# Mutating a nanobody against the SH2B3 PH domain

The target is the PH domain of human SH2B adapter protein 3.

Target sequence: EALKEAVLRYSLADEASMDSGARWQRGRLALRRAPGPDGPDRVLELFDPPKSSRPKLQAACSSIQEVRWCTRLEMPDNLYTFVLKVKDRTDIIFEVGDEQQLNSWMAELSECTG

Starting nanobody, numbered sequentially along the chain: EVQLVESGGGVVQPGGSLRLSCAASGFTISSVVMYWYRQAAGIERELIASIGKSGSGYYVDSVKGRFTISRDNSENTMYLQMNSLRAEDTGLYYCASFIASSDSGGRAEAYWGQGTLVTVSS

Modelled complex:
């Protein structure tokens, strides 16, 4: 049961650091409840392809170190992007379809880094 | 083989102008986003300008209105026109991009030039 999910584009930062040259892939990003190392937590899961039943990547909400909007200087060709910095993992850049979706994801994920 | 080569740096007085070039080989410059960074002594390398595939340019506030990024697709070369130069613009200027290749399994890798030195002094 997902608290929030959407099909979006993503790029792994160690394969790219900015927009151009990046490998943009389609995935389904889902936030759900799960037991964590210090009790109940939320976990962010990325599925690729979007219909996959097994996640390609997982990150406990408590392991997210930073989430922020990308600037147009950083991402001149992609309007609605944010970057997720996860402990002991490469950074992940996400692109969504509009500002409302961007704001919604940012609001949910900022609760994780508390 | 992907290569980026910067040129055009030099010594200039405050208020002067320089035009930097970034010659690219091994890829088509208009198919990727290109970046200019600068690094002053003792400071982290700073992203200062970018140009998207459409040709739209973006800038950090400290250079906005003074610097112009552009490219010439027929020469496969990117430029940075720097006007109204100030002492704080002194530094090593790098161009950069991320290029995916089949040899890297489709992963984009960062490519940097060696840099060109700009010194603004009276």
């Amino acid at each position: 049961e997902a608290l929030k999910e959407a099909v979006l584009r993503y790029s792994l930062a160690d394969e790219a650091s900015m927009d151009s040259g990046a490998r943009w892939q389609r995935g389904r990003l889902a936030l759900r409840r799960a037991p964590g190392p210090d009790g109940p937590d939320r976990v962010l899961e990325l599925f690729d392809p979007p219909k996959s039943s097994r996640p390609k990547l997982q990150a406990a909400c408590s392991s997210i170190q930073e989430v922020r909007w990308c600037t147009r200087l950083e991402m001149p060709d992609n309007l609605y992007t944010f970057v997720l910095k996860v402990k002991d993992r490469t950074d992940i850049i996400f692109e969504v379809g509009d500002e409302q979706q961007l704001n919604s994801w940012m609001a949910e994920l900022s609760e994780c880094t508390g | 083989e992907v290569q980026l080569v910067e040129s055009g740096g030099g010594v200039v007085q405050p208020g002067g102008s320089l035009r930097l070039s970034c010659a690219a080989s091994g890829f088509t410059i208009s198919s990727v986003v290109m970046y200019w960074y600068r690094q002053a002594a003792g400071i982290e390398r700073e992203l200062i300008a970018s140009i998207g595939k459409s040709g739209s340019g973006y800038y950090v506030d400290s250079v906005k209105g003074r610097f112009t990024i552009s490219r010439d697709n027929s020469e496969n070369t990117m430029y940075l026109q720097m006007n109204s130069l100030r002492a704080e613009d002194t530094g090593l200027y790098y161009c950069a991009s991320f290029i995916a290749s089949s040899d890297s399994g489709g992963r984009a890798e960062a490519y940097w030039g060696q840099g060109t030195l700009v010194t603004v002094s009276s």

Every structure and outcome here is a computed prediction, and none has been measured in a laboratory.

## Trial 1: S50M + F98H

In the binder's CDR2, S50 rests against target L73 and hydrogen-bonds to its backbone, while F98 in CDR3 only grazes target G21. Judged against the parent (the best design so far, here the starting nanobody), the variant's predicted hold on the target is far looser.

No reliable binding pose emerges, and both mutations are dropped. Methionine lacks serine's hydroxyl and needs more room, which may spoil the fit at target L73, although F98H could share the blame.

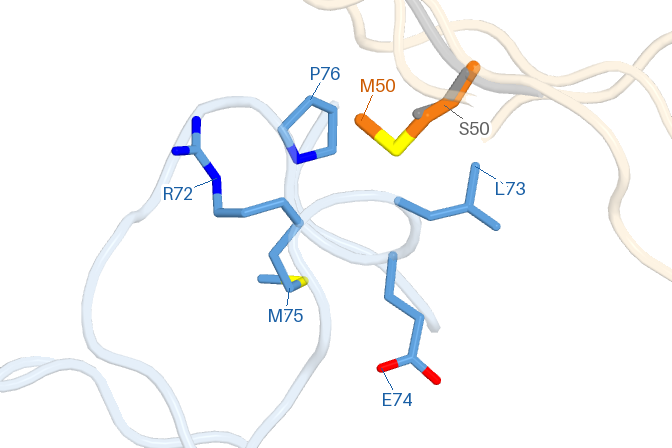
S50M is overlaid on the parent's pose beside target L73 and E74, with the old side chain gray, the new one orange and target residues blue. Dashes in these pictures mark polar contacts in a single prediction; some don't hold up in repeat predictions, and the text doesn't count them.

## Trial 2: A108E

A108 in CDR3 lies against A16, in a target loop. In summary, A108E is a large predicted setback, and alanine stays.

The binder can no longer be placed with confidence. A small nonpolar contact has been exchanged for a longer, negatively charged side chain near target E15 and D19, so crowding and repulsion are both plausible causes.

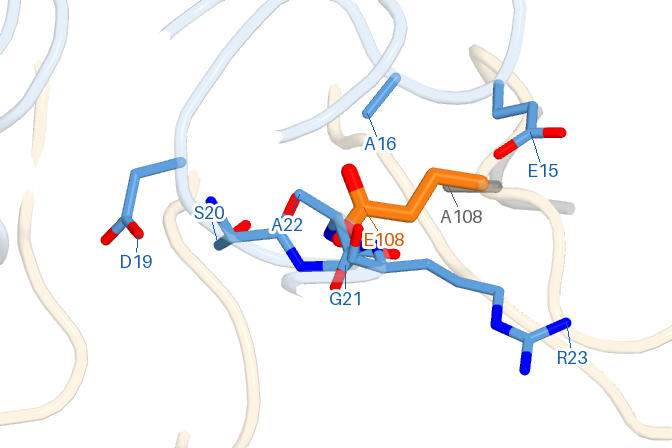
A108E is overlaid on the parent's pose near target E15, A16 and D19.

## Trial 3: G52N

G52 in CDR2 lightly brushes target P76 and D77. Relative to the parent, G52N is expected to make the nanobody a much poorer binder.

The variant finds no convincing position on the target and is set aside. Glycine permits a close approach and unusual backbone angles, and asparagine may simply be too large for this spot.

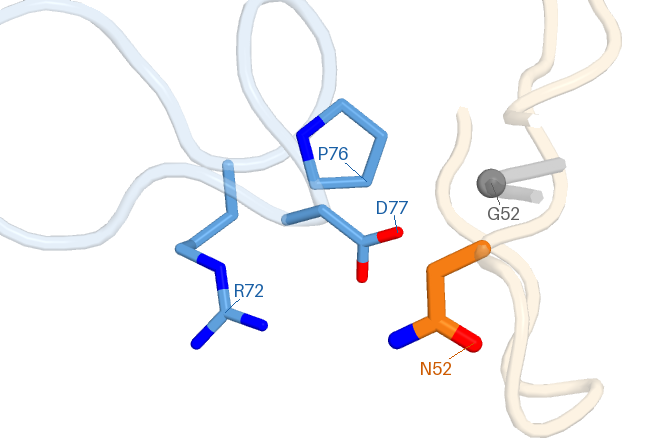
G52N is shown with target R72, P76 and D77.

## Trial 4: E109F

E109 in CDR3 makes no consistent contact with the target. With E109F included, the nanobody is predicted to outbind the parent, so the variant becomes the new parent.

F109 has no consistent partner either, so contacts do not explain the gain. Removing a negative charge in the neighborhood of target E15 might help, or phenylalanine might favor a useful shape of CDR3.

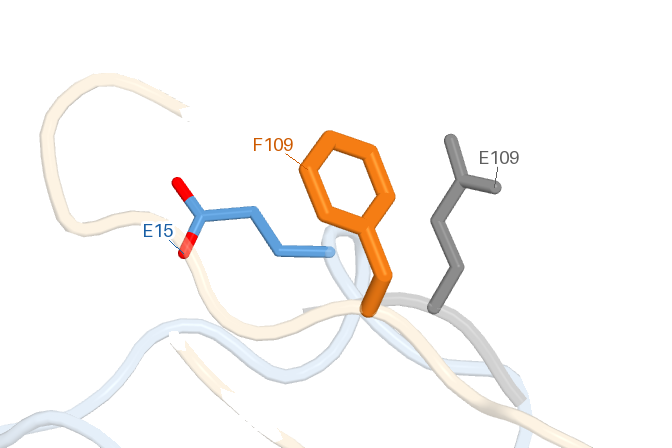
E109F is shown with target E15.

## Trial 5: G106Q + R107K

In CDR3, G106 just reaches target R23, and R107 has no regular target partner. Judged against the parent, the variant's modelled hold is firmer, and both mutations are carried forward.

Neither new residue engages the target consistently. The pose shifts, however, and binder Y35 now leans against target E74. The benefit is probably indirect, perhaps because replacing glycine restricts the loop's movement, but this trial cannot separate the two mutations.

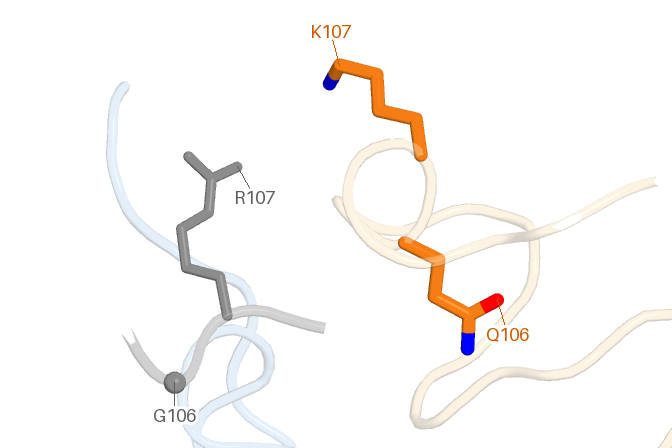
G106Q + R107K is shown with the earlier binder overlaid on the variant's pose and no target residue near enough to draw.

## Trial 6: I99L + D103W

In CDR3, I99 skims target I93, and D103 forms a backbone hydrogen bond with target K85. In summary, the pair is a neutral change in the prediction, and the parent is retained.

W103 lies across V83 and I93 on the target's strands, while L99 has no lasting contact. Tryptophan suits such a nonpolar patch, but what it adds may be offset by the lost hydrogen bond or by the change at position 99.

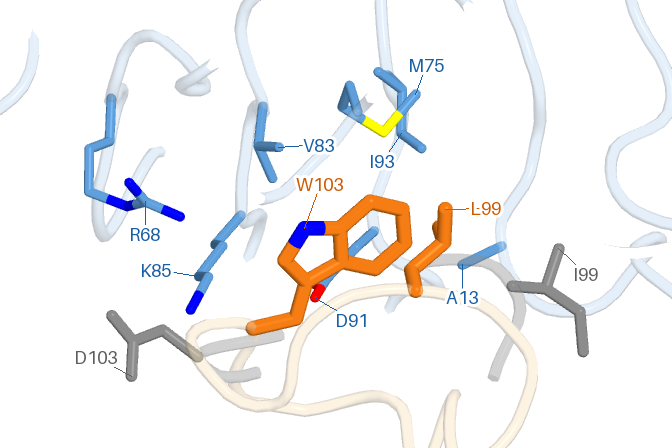
I99L + D103W is shown with target V83, K85 and I93.

## Trial 7: S101L + K107R

S101 in CDR3 makes glancing contact with target R68, and K107 has no persistent partner. Relative to the parent, these mutations make the nanobody a better predicted binder. Both are kept, which returns position 107 to its starting arginine.

L101 nestles against target E74 and V83, whereas R107 still makes no persistent contact. Leucine can cover both the valine and the nonpolar stem of the glutamate. That makes S101L the likelier contributor, although it is not tested alone.

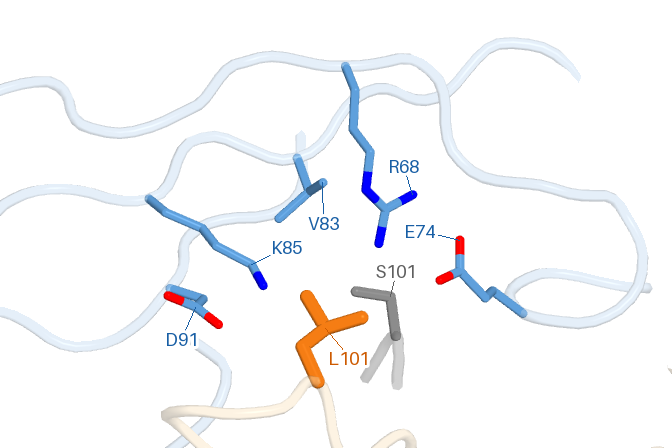
S101L is shown with target R68, E74 and V83.

## Trial 8: K53I + F98L

K53 in CDR2 lies along target D77 and makes a backbone hydrogen bond to it. In this parent, F98 of CDR3 grazes target A16. With K53I + F98L included, the binder is expected to fall far short of the parent, and neither mutation is kept.

No trustworthy pose is found. Lysine complements the aspartate's negative charge, whereas isoleucine is uncharged and branches close to the backbone. Losing that match is a reasonable explanation, though F98L may also disturb CDR3.

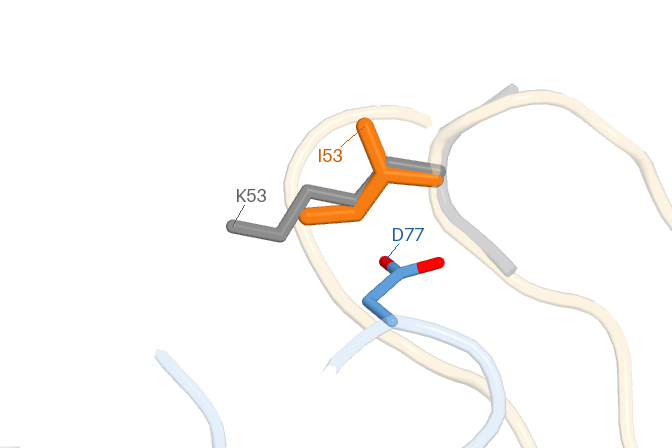
K53I is overlaid on the parent's pose beside target D77.

## Trial 9: V32A + G52Y

V32 in CDR1 sits against target S20, and G52 in CDR2 brushes target P76 and D77. Judged against the parent, the variant's computed hold is far looser, so it is discarded.

Its placement on the target is uncertain. A tyrosine ring probably crowds position 52, in keeping with the result for asparagine. Shortening V32 may also weaken the contact with target S20.

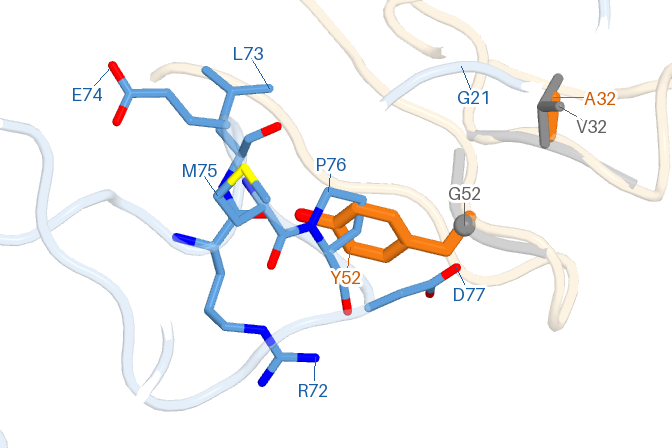
V32A + G52Y is overlaid on the parent's pose near target G21, P76 and D77.

## Trial 10: Y58G + I99E

Y58 in CDR2 hydrogen-bonds to target R72 and lays its ring against target R72, L73 and P76. I99 in CDR3 now rests on target E74. In summary, the pair is a major predicted setback, and the parent stands.

G58 keeps only a faint contact with target L73, and E99 scarcely meets target E74. The pose shifts: binder V32, K53 and S54 gain contacts with target M18, S20 and D77, respectively, but binder V2 and L4 lose theirs on the target's M18–D19 segment. Removing the ring and bringing two glutamates together could each be costly.

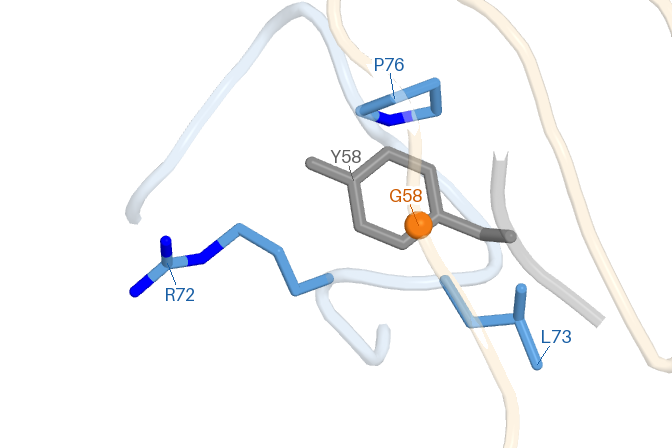
Y58G is shown with target R72, L73 and P76.

## Trial 11: G52S + Y58H

Both mutations fall in CDR2, where G52 borders target P76 and D77, and Y58 covers target R72, L73 and P76. Relative to the parent, the variant is predicted to be a roughly equivalent binder, and it is not adopted.

S52 settles against target P76. H58 retains tyrosine's packing partners but loses the hydrogen bond to target R72. Position 52 thus seems to have room for a very small side chain, and its added contact may compensate for a loss at position 58.

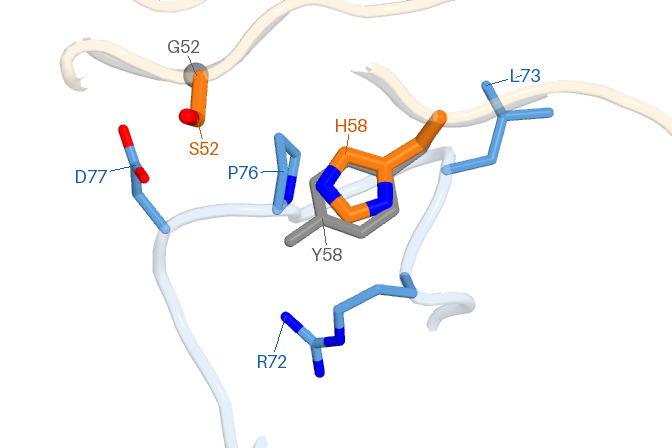
G52S + Y58H is shown with target R72, L73, P76 and D77.

## Trial 12: Y58H + D103S

Y58, the hydrogen-bond partner of target R72, again becomes histidine. It is joined by a mutation at CDR3's D103, which has no stable target contact in this parent. With both included, the binder is expected to underperform the parent, so they are left behind.

H58 again packs without the hydrogen bond, and S103 only skims target E66, R68 and V83. The pose shifts, giving binder V32, K53 and L101 new contacts, while binder V2 and F27 leave target D19 and binder L4 leaves target M18. The difference from trial 11 could reflect either D103S or the absence of G52S.

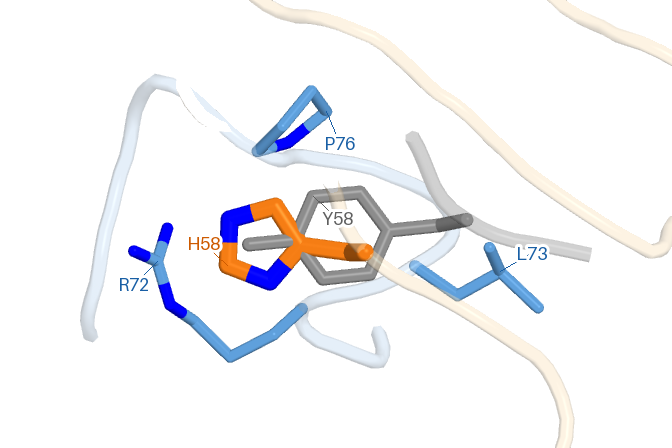
Y58H is shown with target R72, L73 and P76.

## Trial 13: K53S + L101S

Binder K53 engages target D77 through packing and a backbone hydrogen bond, and binder L101 spans target E74 and V83. Judged against the parent, the variant's predicted hold is much looser, and the parent is unchanged.

The complex has no dependable pose. Serine offers neither lysine's charge nor leucine's nonpolar surface, so two separate parts of the interface may weaken together. Their shares of the loss are unknown.

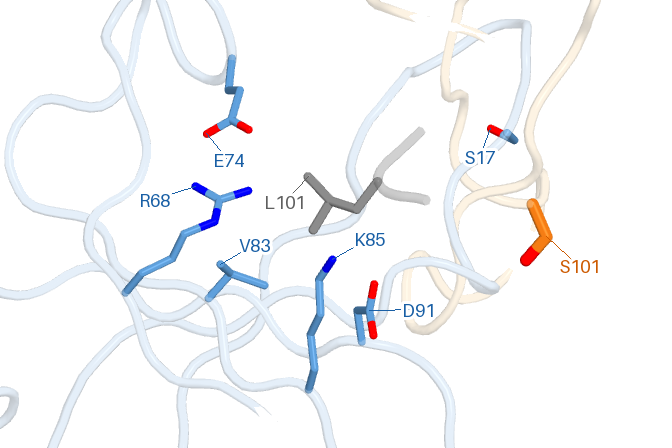
L101S is overlaid on the parent's pose near target R68, E74 and V83.

## Trial 14: R107E

R107 in CDR3 has no sustained contact with the target. In summary, reversing its charge is a large computed setback, and arginine remains.

E107 has no sustained contact either, yet the pose shifts. Binder Y35 gains contacts with target D19 and binder F98 with target S20, while binder V2 and L4 come away from the target's M18–D19 segment. Contacts at position 107 cannot explain this. Longer-range electrostatics might, since both arginine and lysine are tolerated here, and glutamate is also disfavored at positions 108 and 109.

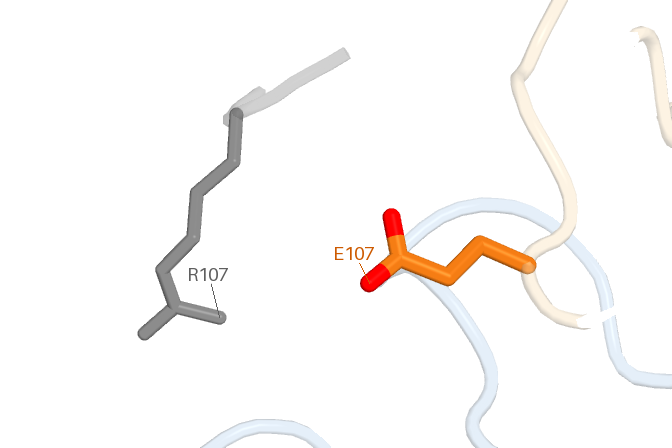
R107E is shown with the earlier binder overlaid on the variant's pose and no target residue near enough to draw.

## Trial 15: L101K

L101 in CDR3 fits against target E74 and V83. Relative to the parent, L101K makes the nanobody a far poorer predicted binder, so leucine is kept.

K101 contacts target D91 instead. Binder F98 gains packing with target A16, but binder V2 and F27 lose target D19, and binder S97 loses its hydrogen bond to the backbone of target M18. Reaching an oppositely charged residue apparently does not replace leucine's nonpolar fit.

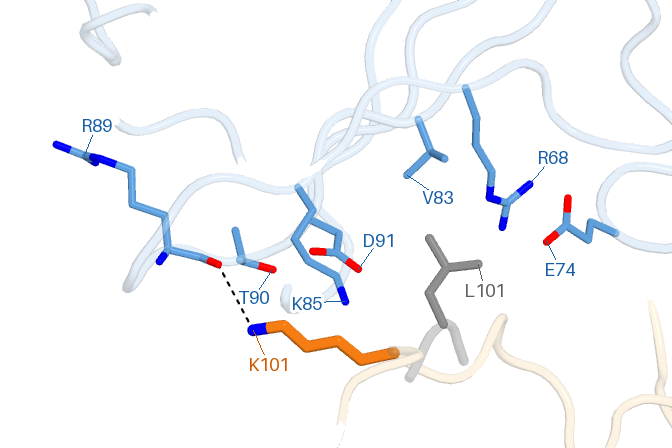
L101K is shown with target E74, V83, K85 and D91.

## Trial 16: S31F + V33P

In CDR1, S31 lightly touches target D19, and V33 sits against target P76 and D77. With S31F + V33P included, the binder is predicted to underperform the parent, and the pair is dropped.

Despite its size, F31 only grazes target D19 and S20. P33 keeps target P76 but loses D77, while binder Y35 gains contact with target P76. Proline may constrain CDR1 unfavorably, or phenylalanine may be poorly suited to its polar neighbors.

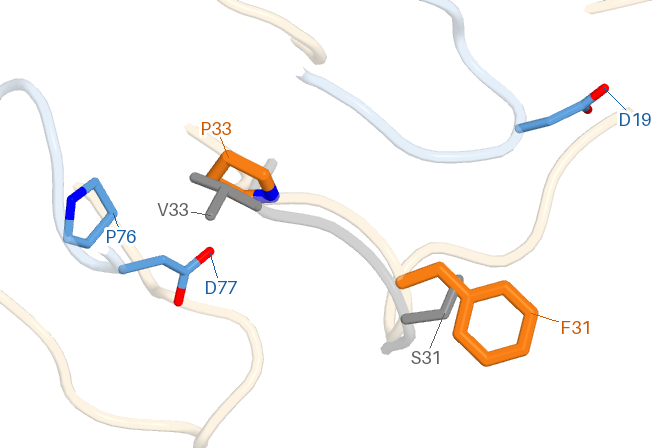
S31F + V33P is shown with target D19, P76 and D77.

## The final design

The best design overall is the variant from trial 7, which differs from the start by S101L + G106Q + E109F. It is predicted to bind far better than the starting nanobody, and its interface is modelled with confidence.

Final sequence: EVQLVESGGGVVQPGGSLRLSCAASGFTISSVVMYWYRQAAGIERELIASIGKSGSGYYVDSVKGRFTISRDNSENTMYLQMNSLRAEDTGLYYCASFIALSDSGQRAFAYWGQGTLVTVSS

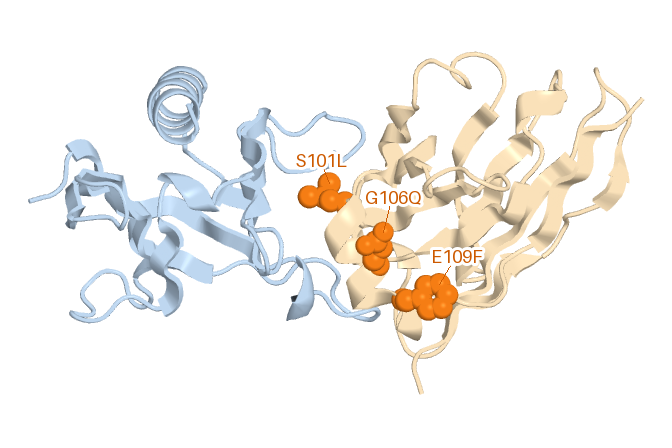
The final complex is shown with the target pale blue, the binder pale orange and the side chains that differ from the start as orange spheres.

## What this target wants from a binder

The predictions favor a close fit around the target loop from R72 to D77. Binder Y35 and S50 offer hydroxyls to its backbone, V33 and L47 supply nonpolar packing, and K53 sets a long, positive side chain beside target D77. Binder position 58 favors an aromatic ring, with tyrosine adding a hydrogen bond to target R72. Position 52 favors a very small residue: glycine, or serine in the one pairing tried.

A second patch centers on target M18, which is surrounded by binder V2, L4, S97 and Y111, while binder F27 and V32 meet target D19 and S20. These binder side chains are mostly nonpolar or aromatic, and several poorer variants lose contacts here even when their mutations lie elsewhere. Toward the target's strands, the predictions favor leucine at binder position 101, against target V83 and the loop residue E74, with binder S102 hydrogen-bonding to target K85.

The clearest things to avoid are larger side chains at binder position 52, lysine at 101 and glutamate at 107 through 109, even where no direct contact is modelled. The predictions also caution against replacing binder S50 or K53, removing the ring at 58 or placing proline at 33, although that evidence comes only from paired mutations.